# Shaping a nanobody against a Lactobacillaceae acyltransferase

Our target was an acyltransferase from Lactobacillaceae, possibly a single domain of the enzyme. The site was a mostly helical surface near the end of the chain.

Target sequence: MINLGTNGPPTKHDINSVLKTVGSKRQIFWINTRVPRHWQNTTNRLISQTAKKHANVHVVNWYRASKGHAGWFASDRVHVDLTGAIHYTHTLAAEIAKDLN

Starting nanobody, 121 residues: QVQLVESGGGLVQAGGSLRLSCTASGYTFSKYDHAWYRQAPGKERELVAAISEGGIASYADSVKGRFTISRDNTKNTVSLQMDSLKPEDTAVYYCNALKIDYDEGSFEFFWGQGTQVTVSS

This is the structural model for those sequences.
């Protein structure tokens, strides 16, 4: 299961709902975020904390991968452009390869 | 059955060049993203270069300007031209095919067996 972190900070209720729906046997790849919003760091911290508590939750560290790459983002600095979409996809793919063998 | 077969690896002196090739079968090549990853001893596997199904290429910072990824949908091949090679480029290089469905949260993911590239100083 792939989950996106660009929609603002999830609540603890939202996190618990996803975990309950997916169960403990399916793998969750949760992509953190790089956005020019005050809630960025809170969102990324919650994603990391969830992954530490649940073995089936893996962080896809888009925040780190996109550091220094303003050219991967559209003019709104939130959405990726065509180049950024390739990097986003393959940042996810690299984490999947690492965690699923 | 899916197969990805890499070739073109070998030993080369620093500053030299190699061209890796990956020939694919068992899936519709044109509908997948393709990539080259590498893994040095004791390190995690890392993305080197990727090319989308539409032909848009992307590169890791450490290789940008030195490596060029390309695909040929008529021959079902993805290639990596590696110029200005450095000892730090020494690794096993793996061909990859990838298709992600973000709406369903599902993916298909295929790997080759790898080819060794060794860059001597």
């Amino acid at each position: 299961m792939i989950n996106l972190g660009t929609n603002g900070p999830p609540t603890k209720h939202d996190i618990n709902s996803v975990l309950k729906t997916v169960g403990s046997k399916r793998q969750i790849f949760w992509i953190n975020t790089r956005v020019p919003r005050h809630w960025q760091n809170t969102t990324n911290r919650l994603i990391s904390q969830t992954a530490k508590k649940h073995a089936n939750v893996h962080v896809v560290n888009w925040y780190r991968a996109s550091k220094g790459h303003a050219g991967w983002f559209a003019s709104d600095r939130v959405h990726v452009d065509l180049t950024g979409a390739i990097h986003y996809t393959h940042t996810l793919a690299a984490e999947i390869a690492k965690d699923l063998n | 059955q899916v197969q990805l077969v890499e070739s073109g690896g070998g030993l080369v002196q620093a500053g030299g060049s190699l061209r890796l090739s990956c020939t694919a079968s068992g899936y519709t090549f044109s509908k997948y993203d393709h990539a080259w990853y590498r893994q040095a001893p004791g390190k995690e596997r890392e993305l080197v270069a990727a090319i989308s199904e539409g032909g848009i290429a992307s590169y890791a910072d450490s290789v940008k300007g030195r490596f060029t990824i390309s695909r040929d949908n008529t021959k079902n091949t993805v290639s990596l031209q590696m110029d200005s090679l450095k000892p730090e480029d020494t690794a096993v290089y793996y061909c990859n095919a990838l298709k992600i469905d973000y709406d369903e949260g599902s993916f298909e993911f295929f790997w080759g067996q790898g080819t060794q590239v060794t860059v001597s100083s």

Numbering runs sequentially along each chain, without an antibody scheme. Every structure, and every gain, loss or tie, was computed rather than measured. In each trial, a script made swaps in the working design, the best one so far.

## Trial 1: D33E+I56H+Y59S

With D33E+I56H+Y59S, predicted affinity increased, and all three swaps were kept. In CDR2, His56 preserved isoleucine's packing against target Leu82 and Ile86 and added hydrogen bonding to target Thr83, including its backbone. In CDR1, the longer Glu33 hydrogen-bonded to target His90, which aspartate had only grazed. Position 59 stayed marginal, and no swap could be credited individually.

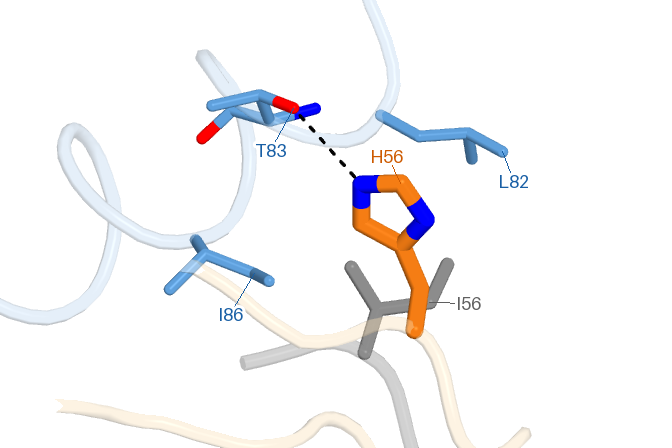
I56H, with the old side chain gray, the new one orange, and target Leu82, Thr83 and Ile86 blue. Here and below, any dashes link polar atoms that lie close in one sampled model; only those that persist from model to model count as bonds in the text.

## Trial 2: N96H

N96H, in CDR3, ranked higher and joined the working design. Asparagine had brushed target His90, and histidine brushed target Ala93 as well. The benefit may have been indirect: as neighbouring contacts shifted, binder Tyr102 regained a hydrogen bond to target Thr89, and binder Phe107 settled against target Leu100.

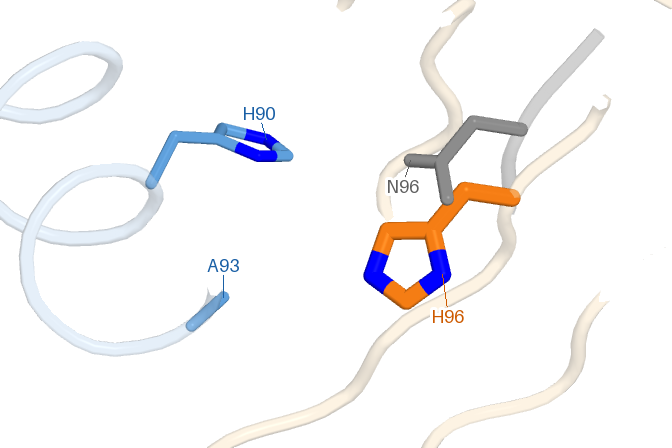
N96H beside target His90 and Ala93.

## Trial 3: H96S+F109M

The CDR3 pair H96S+F109M was predicted to destabilize the complex and was dropped. The small Ser96 lost histidine's light touch on the target. Met109 kept phenylalanine's contact with target Ala93 but not Ile96. Thinner packing was a plausible cause, though this trial could not separate the swaps.

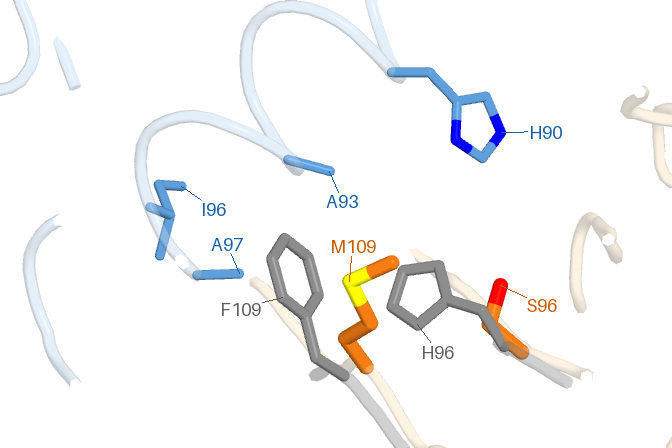
H96S+F109M with target His90, Ala93, Ile96 and Ala97.

## Trial 4: S58N+F107R+F109Y

S58N+F107R+F109Y ranked far lower, and no reliable pose emerged. In the working design, CDR2's Ser58 hydrogen-bonded to target His87, while the CDR3 phenylalanines covered target Ala93, Ile96 and Leu100. A charged arginine might have suited that nonpolar patch poorly, but any of the swaps could have contributed.

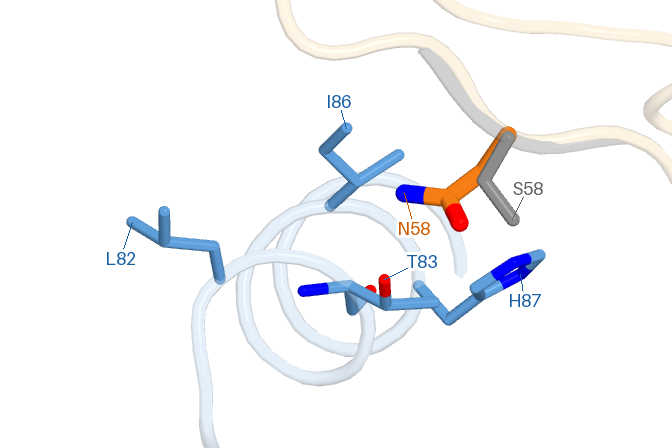
S58N, overlaid on the earlier pose, with target Leu82, Thr83, Ile86 and His87.

## Trial 5: G105L

Predicted affinity decreased sharply with G105L. Glycine and leucine alike only skimmed target Met1, but binder Tyr102 lost target Leu92, and binder Phe107 lost target Leu100. Glycine permits backbone turns that leucine resists, so the swap may have distorted CDR3.

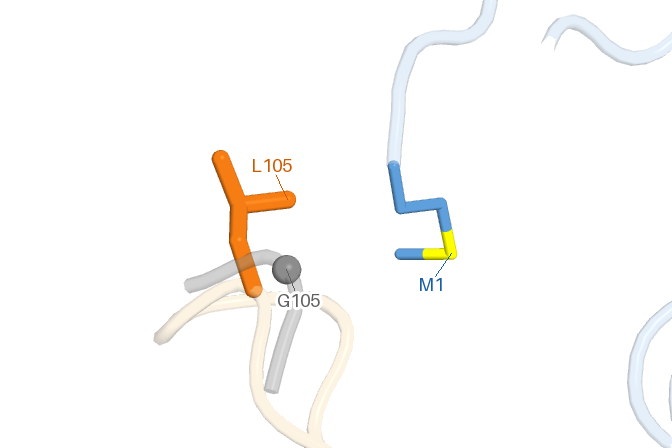
G105L near target Met1.

## Trial 6: S58A

S58A was inferior by the score. Alanine still rested against target Ile86 and His87, but without serine's hydroxyl it lost the hydrogen bond to the latter. No other contact changed, making that bond the likely explanation.

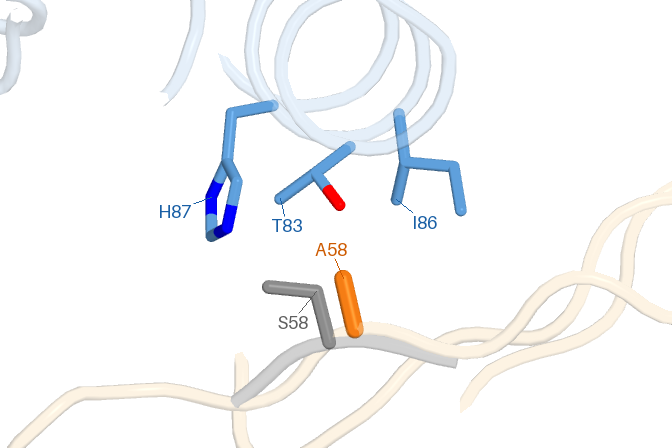
S58A with target Thr83, Ile86 and His87.

## Trial 7: A50T+H56D

In CDR2, A50T+H56D was predicted to be severely damaging, and the nanobody could not be placed with confidence. Ala50 had sat against target His90, and His56 against target Leu82, Thr83 and Ile86. A branched threonine might have crowded the first spot, or a carboxylate might have been costly in the second.

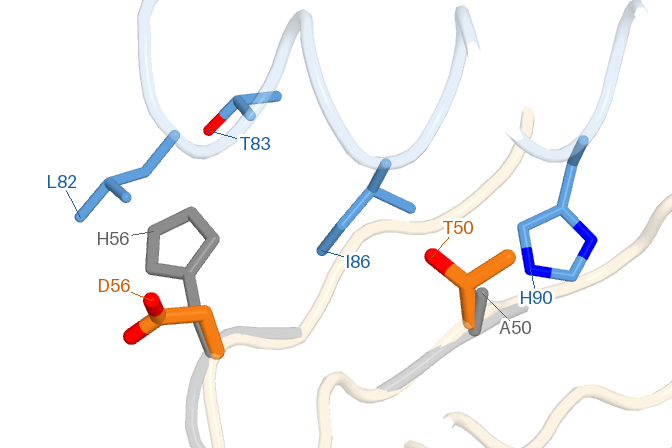
A50T+H56D, overlaid on the earlier pose, with target Leu82, Thr83, Ile86 and His90.

## Trial 8: F109M

On its own, F109M was predicted to stabilize the complex and was carried forward. Methionine kept the contacts with target Ala93 and Ile96 and reached Ala97 too, although binder Glu33 lost its hydrogen bond. A flexible nonpolar chain perhaps followed the helix better than a ring. Looking back, this pointed to H96S as the liability in trial 3.

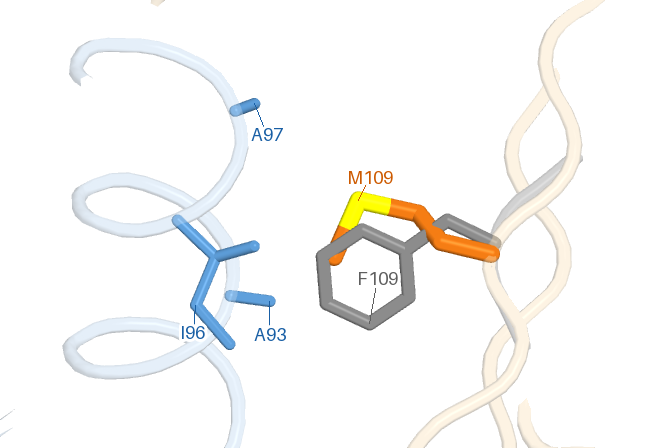
F109M with target Ala93, Ile96 and Ala97.

## Trial 9: H96R+S106F

H96R+S106F was far inferior by the score and gave no trustworthy pose. Within CDR3, His96 had only grazed target His90 and Ala93, and Ser106 had no lasting partner. Those contacts explained little, though added bulk or charge may have disturbed the loop.

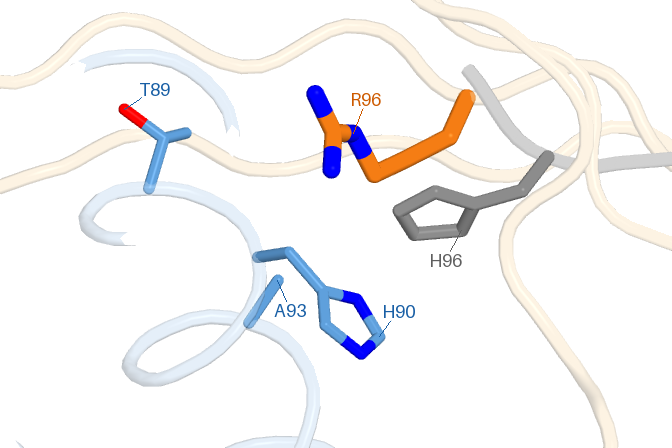
H96R with target Thr89, His90 and Ala93.

## Trial 10: K31T

K31T was predicted to be tolerated, ranking about level, and the working design kept its lysine. Neither side chain at this CDR1 position engaged the target steadily, which probably explained the indifference.

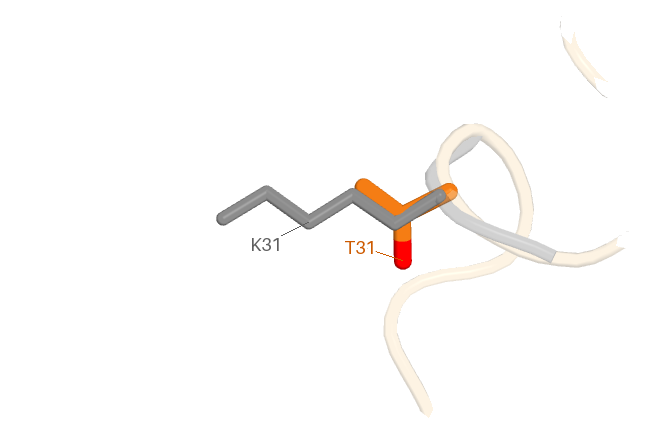
K31T, with no target residue close enough to draw.

## Trial 11: E33H

With E33H, predicted affinity decreased steeply and the pose became uncertain. By then, Glu33 only brushed target Thr89 and His90, so direct contacts did not account for the drop. Losing the negative charge, or introducing a ring, might have mattered.

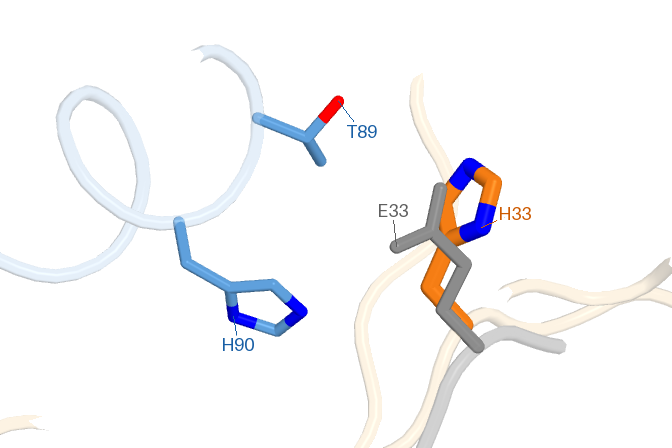
E33H beside target Thr89 and His90.

## Trial 12: Y102E

Y102E was predicted to destabilize the complex greatly. This CDR3 tyrosine had lain against target Tyr88 and Leu92 and hydrogen-bonded to target Thr89, whereas glutamate made no lasting contact. Binder Ile100 and Phe107 also lost partners. The ring seemed to anchor a hydrophobic cluster that a carboxylate could not support.

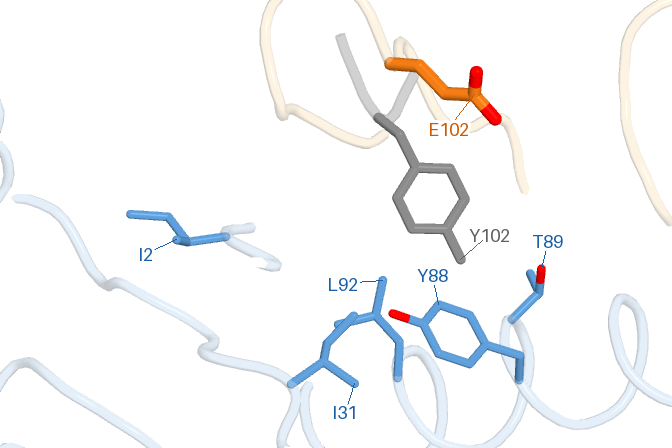
Y102E with target Ile2, Ile31, Tyr88, Thr89 and Leu92.

## Trial 13: E33D+E53S

E33D+E53S was predicted to be advantageous, and both swaps entered the working design. Position 33 returned to its original aspartate, grazing target Thr89 but no longer His90. Position 53, in CDR2, had no steady partner before or after. The contacts left the gain unexplained, and neither swap was tested alone.

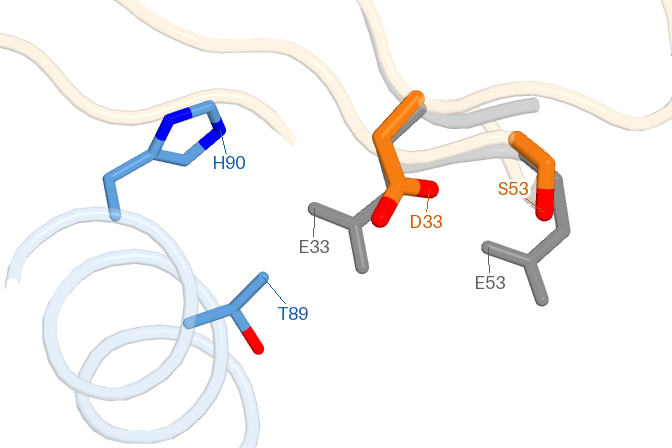
E33D+E53S with target Thr89 and His90.

## Trial 14: D33F+F107L

D33F+F107L ranked much lower, without a dependable pose. Asp33 had skimmed target Thr89, and Phe107 had covered target Ile96 and Leu100. Replacing the acid with a ring echoed trial 11, but the smaller side chain at 107 could also have cost packing.

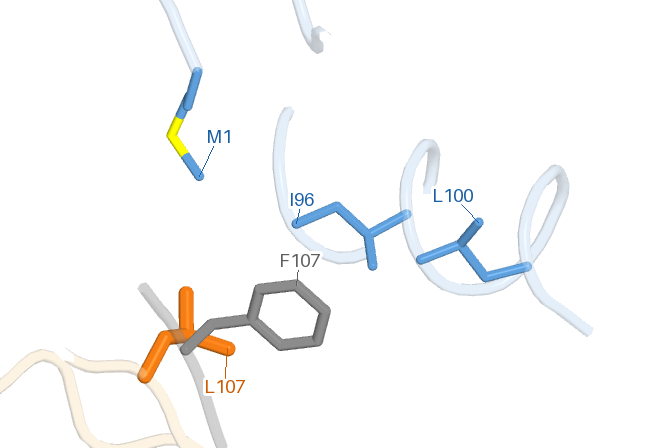
F107L, overlaid on the earlier pose, with target Met1, Ile96 and Leu100.

## Trial 15: M109W

M109W brought a large decrease in predicted affinity. Methionine at this stage contacted target Ala93 and Ile96, and tryptophan added Ala97. However, binder Phe107 came away from target Leu100, suggesting that the bulky indole displaced its neighbour.

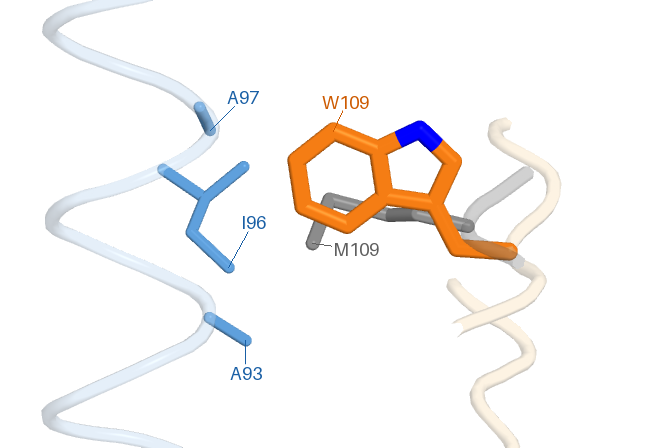
M109W with target Ala93, Ile96 and Ala97.

## Trial 16: S58L

S58L ranked lower. Leucine kept serine's packing against target Ile86 and His87 but, like alanine, could not supply its hydrogen bond. Another, between binder Asp61 and target His69, also disappeared. Extra nonpolar surface apparently did not make up for the hydroxyl.

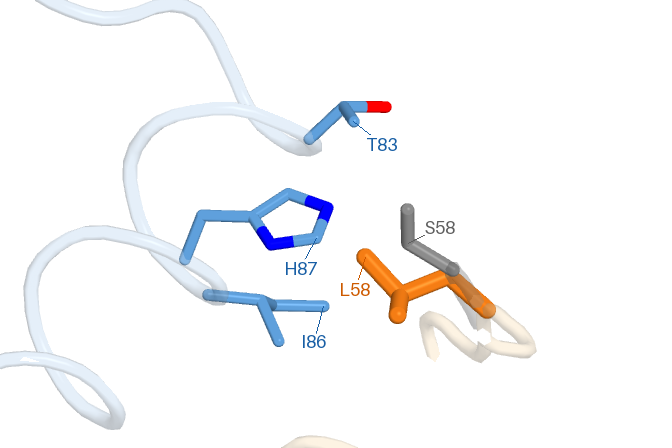
S58L with target Thr83, Ile86 and His87.

## Trial 17: A35D

A35D was predicted to be highly damaging, and the nanobody adopted a different pose. This CDR1 alanine had lightly touched target His90, while aspartate found no steady partner. There may have been little room for a larger, charged group.

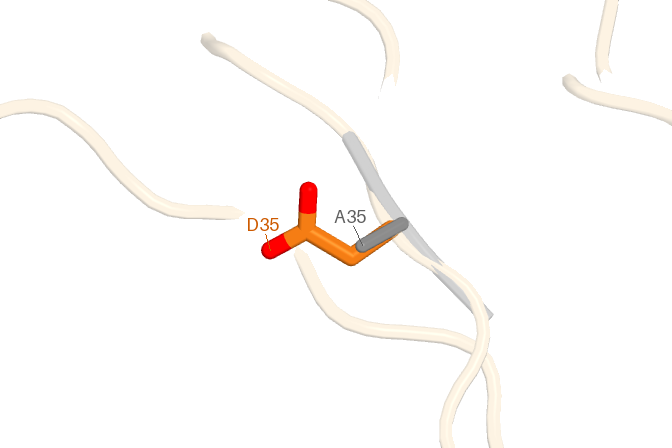
A35D, with the old binder overlaid on the new pose and no target residue close enough to draw.

## The design with I56H+Y59S+N96H+F109M+E53S

The best design was the one from trial 13. It ranked far higher than the start, with moderate confidence in its predicted interface.

Final sequence: QVQLVESGGGLVQAGGSLRLSCTASGYTFSKYDHAWYRQAPGKERELVAAISSGGHASSADSVKGRFTISRDNTKNTVSLQMDSLKPEDTAVYYCHALKIDYDEGSFEMFWGQGTQVTVSS

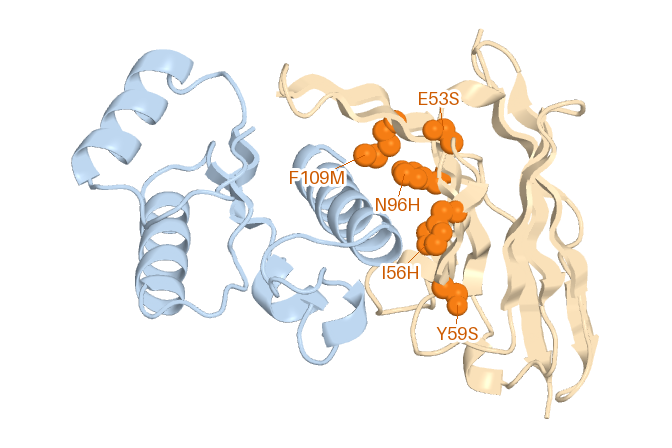
The whole final complex, with the target pale blue, the binder pale orange and side chains differing from the start as orange spheres.

So what did this target want? In CDR3, the predictions favored hydrophobic cover: binder Leu98, Ile100, Phe107 and Met109 over target Leu92, Ala93, Ile96 and Leu100. They favored Tyr102 for its packing and its hydrogen bond to target Thr89, and flexible methionine over phenylalanine or tryptophan at 109. Binder His96 and Gly105 were preferred despite little contact, possibly for loop shape.

In CDR2, they favored side chains that both packed and hydrogen-bonded, with His56 at target Thr83 and Ser58 at target His87, although His56 was never tested alone. Binder Tyr37, Leu47 and Ala50 surrounded target His90, and framework Asp61 bonded to target His69.

Finally, the predictions favored keeping an acid at binder position 33 and alanine at 35, and avoiding rings at 33, an acid at 35 or 102, nonpolar replacements at 58, and added bulk at 105 or 109.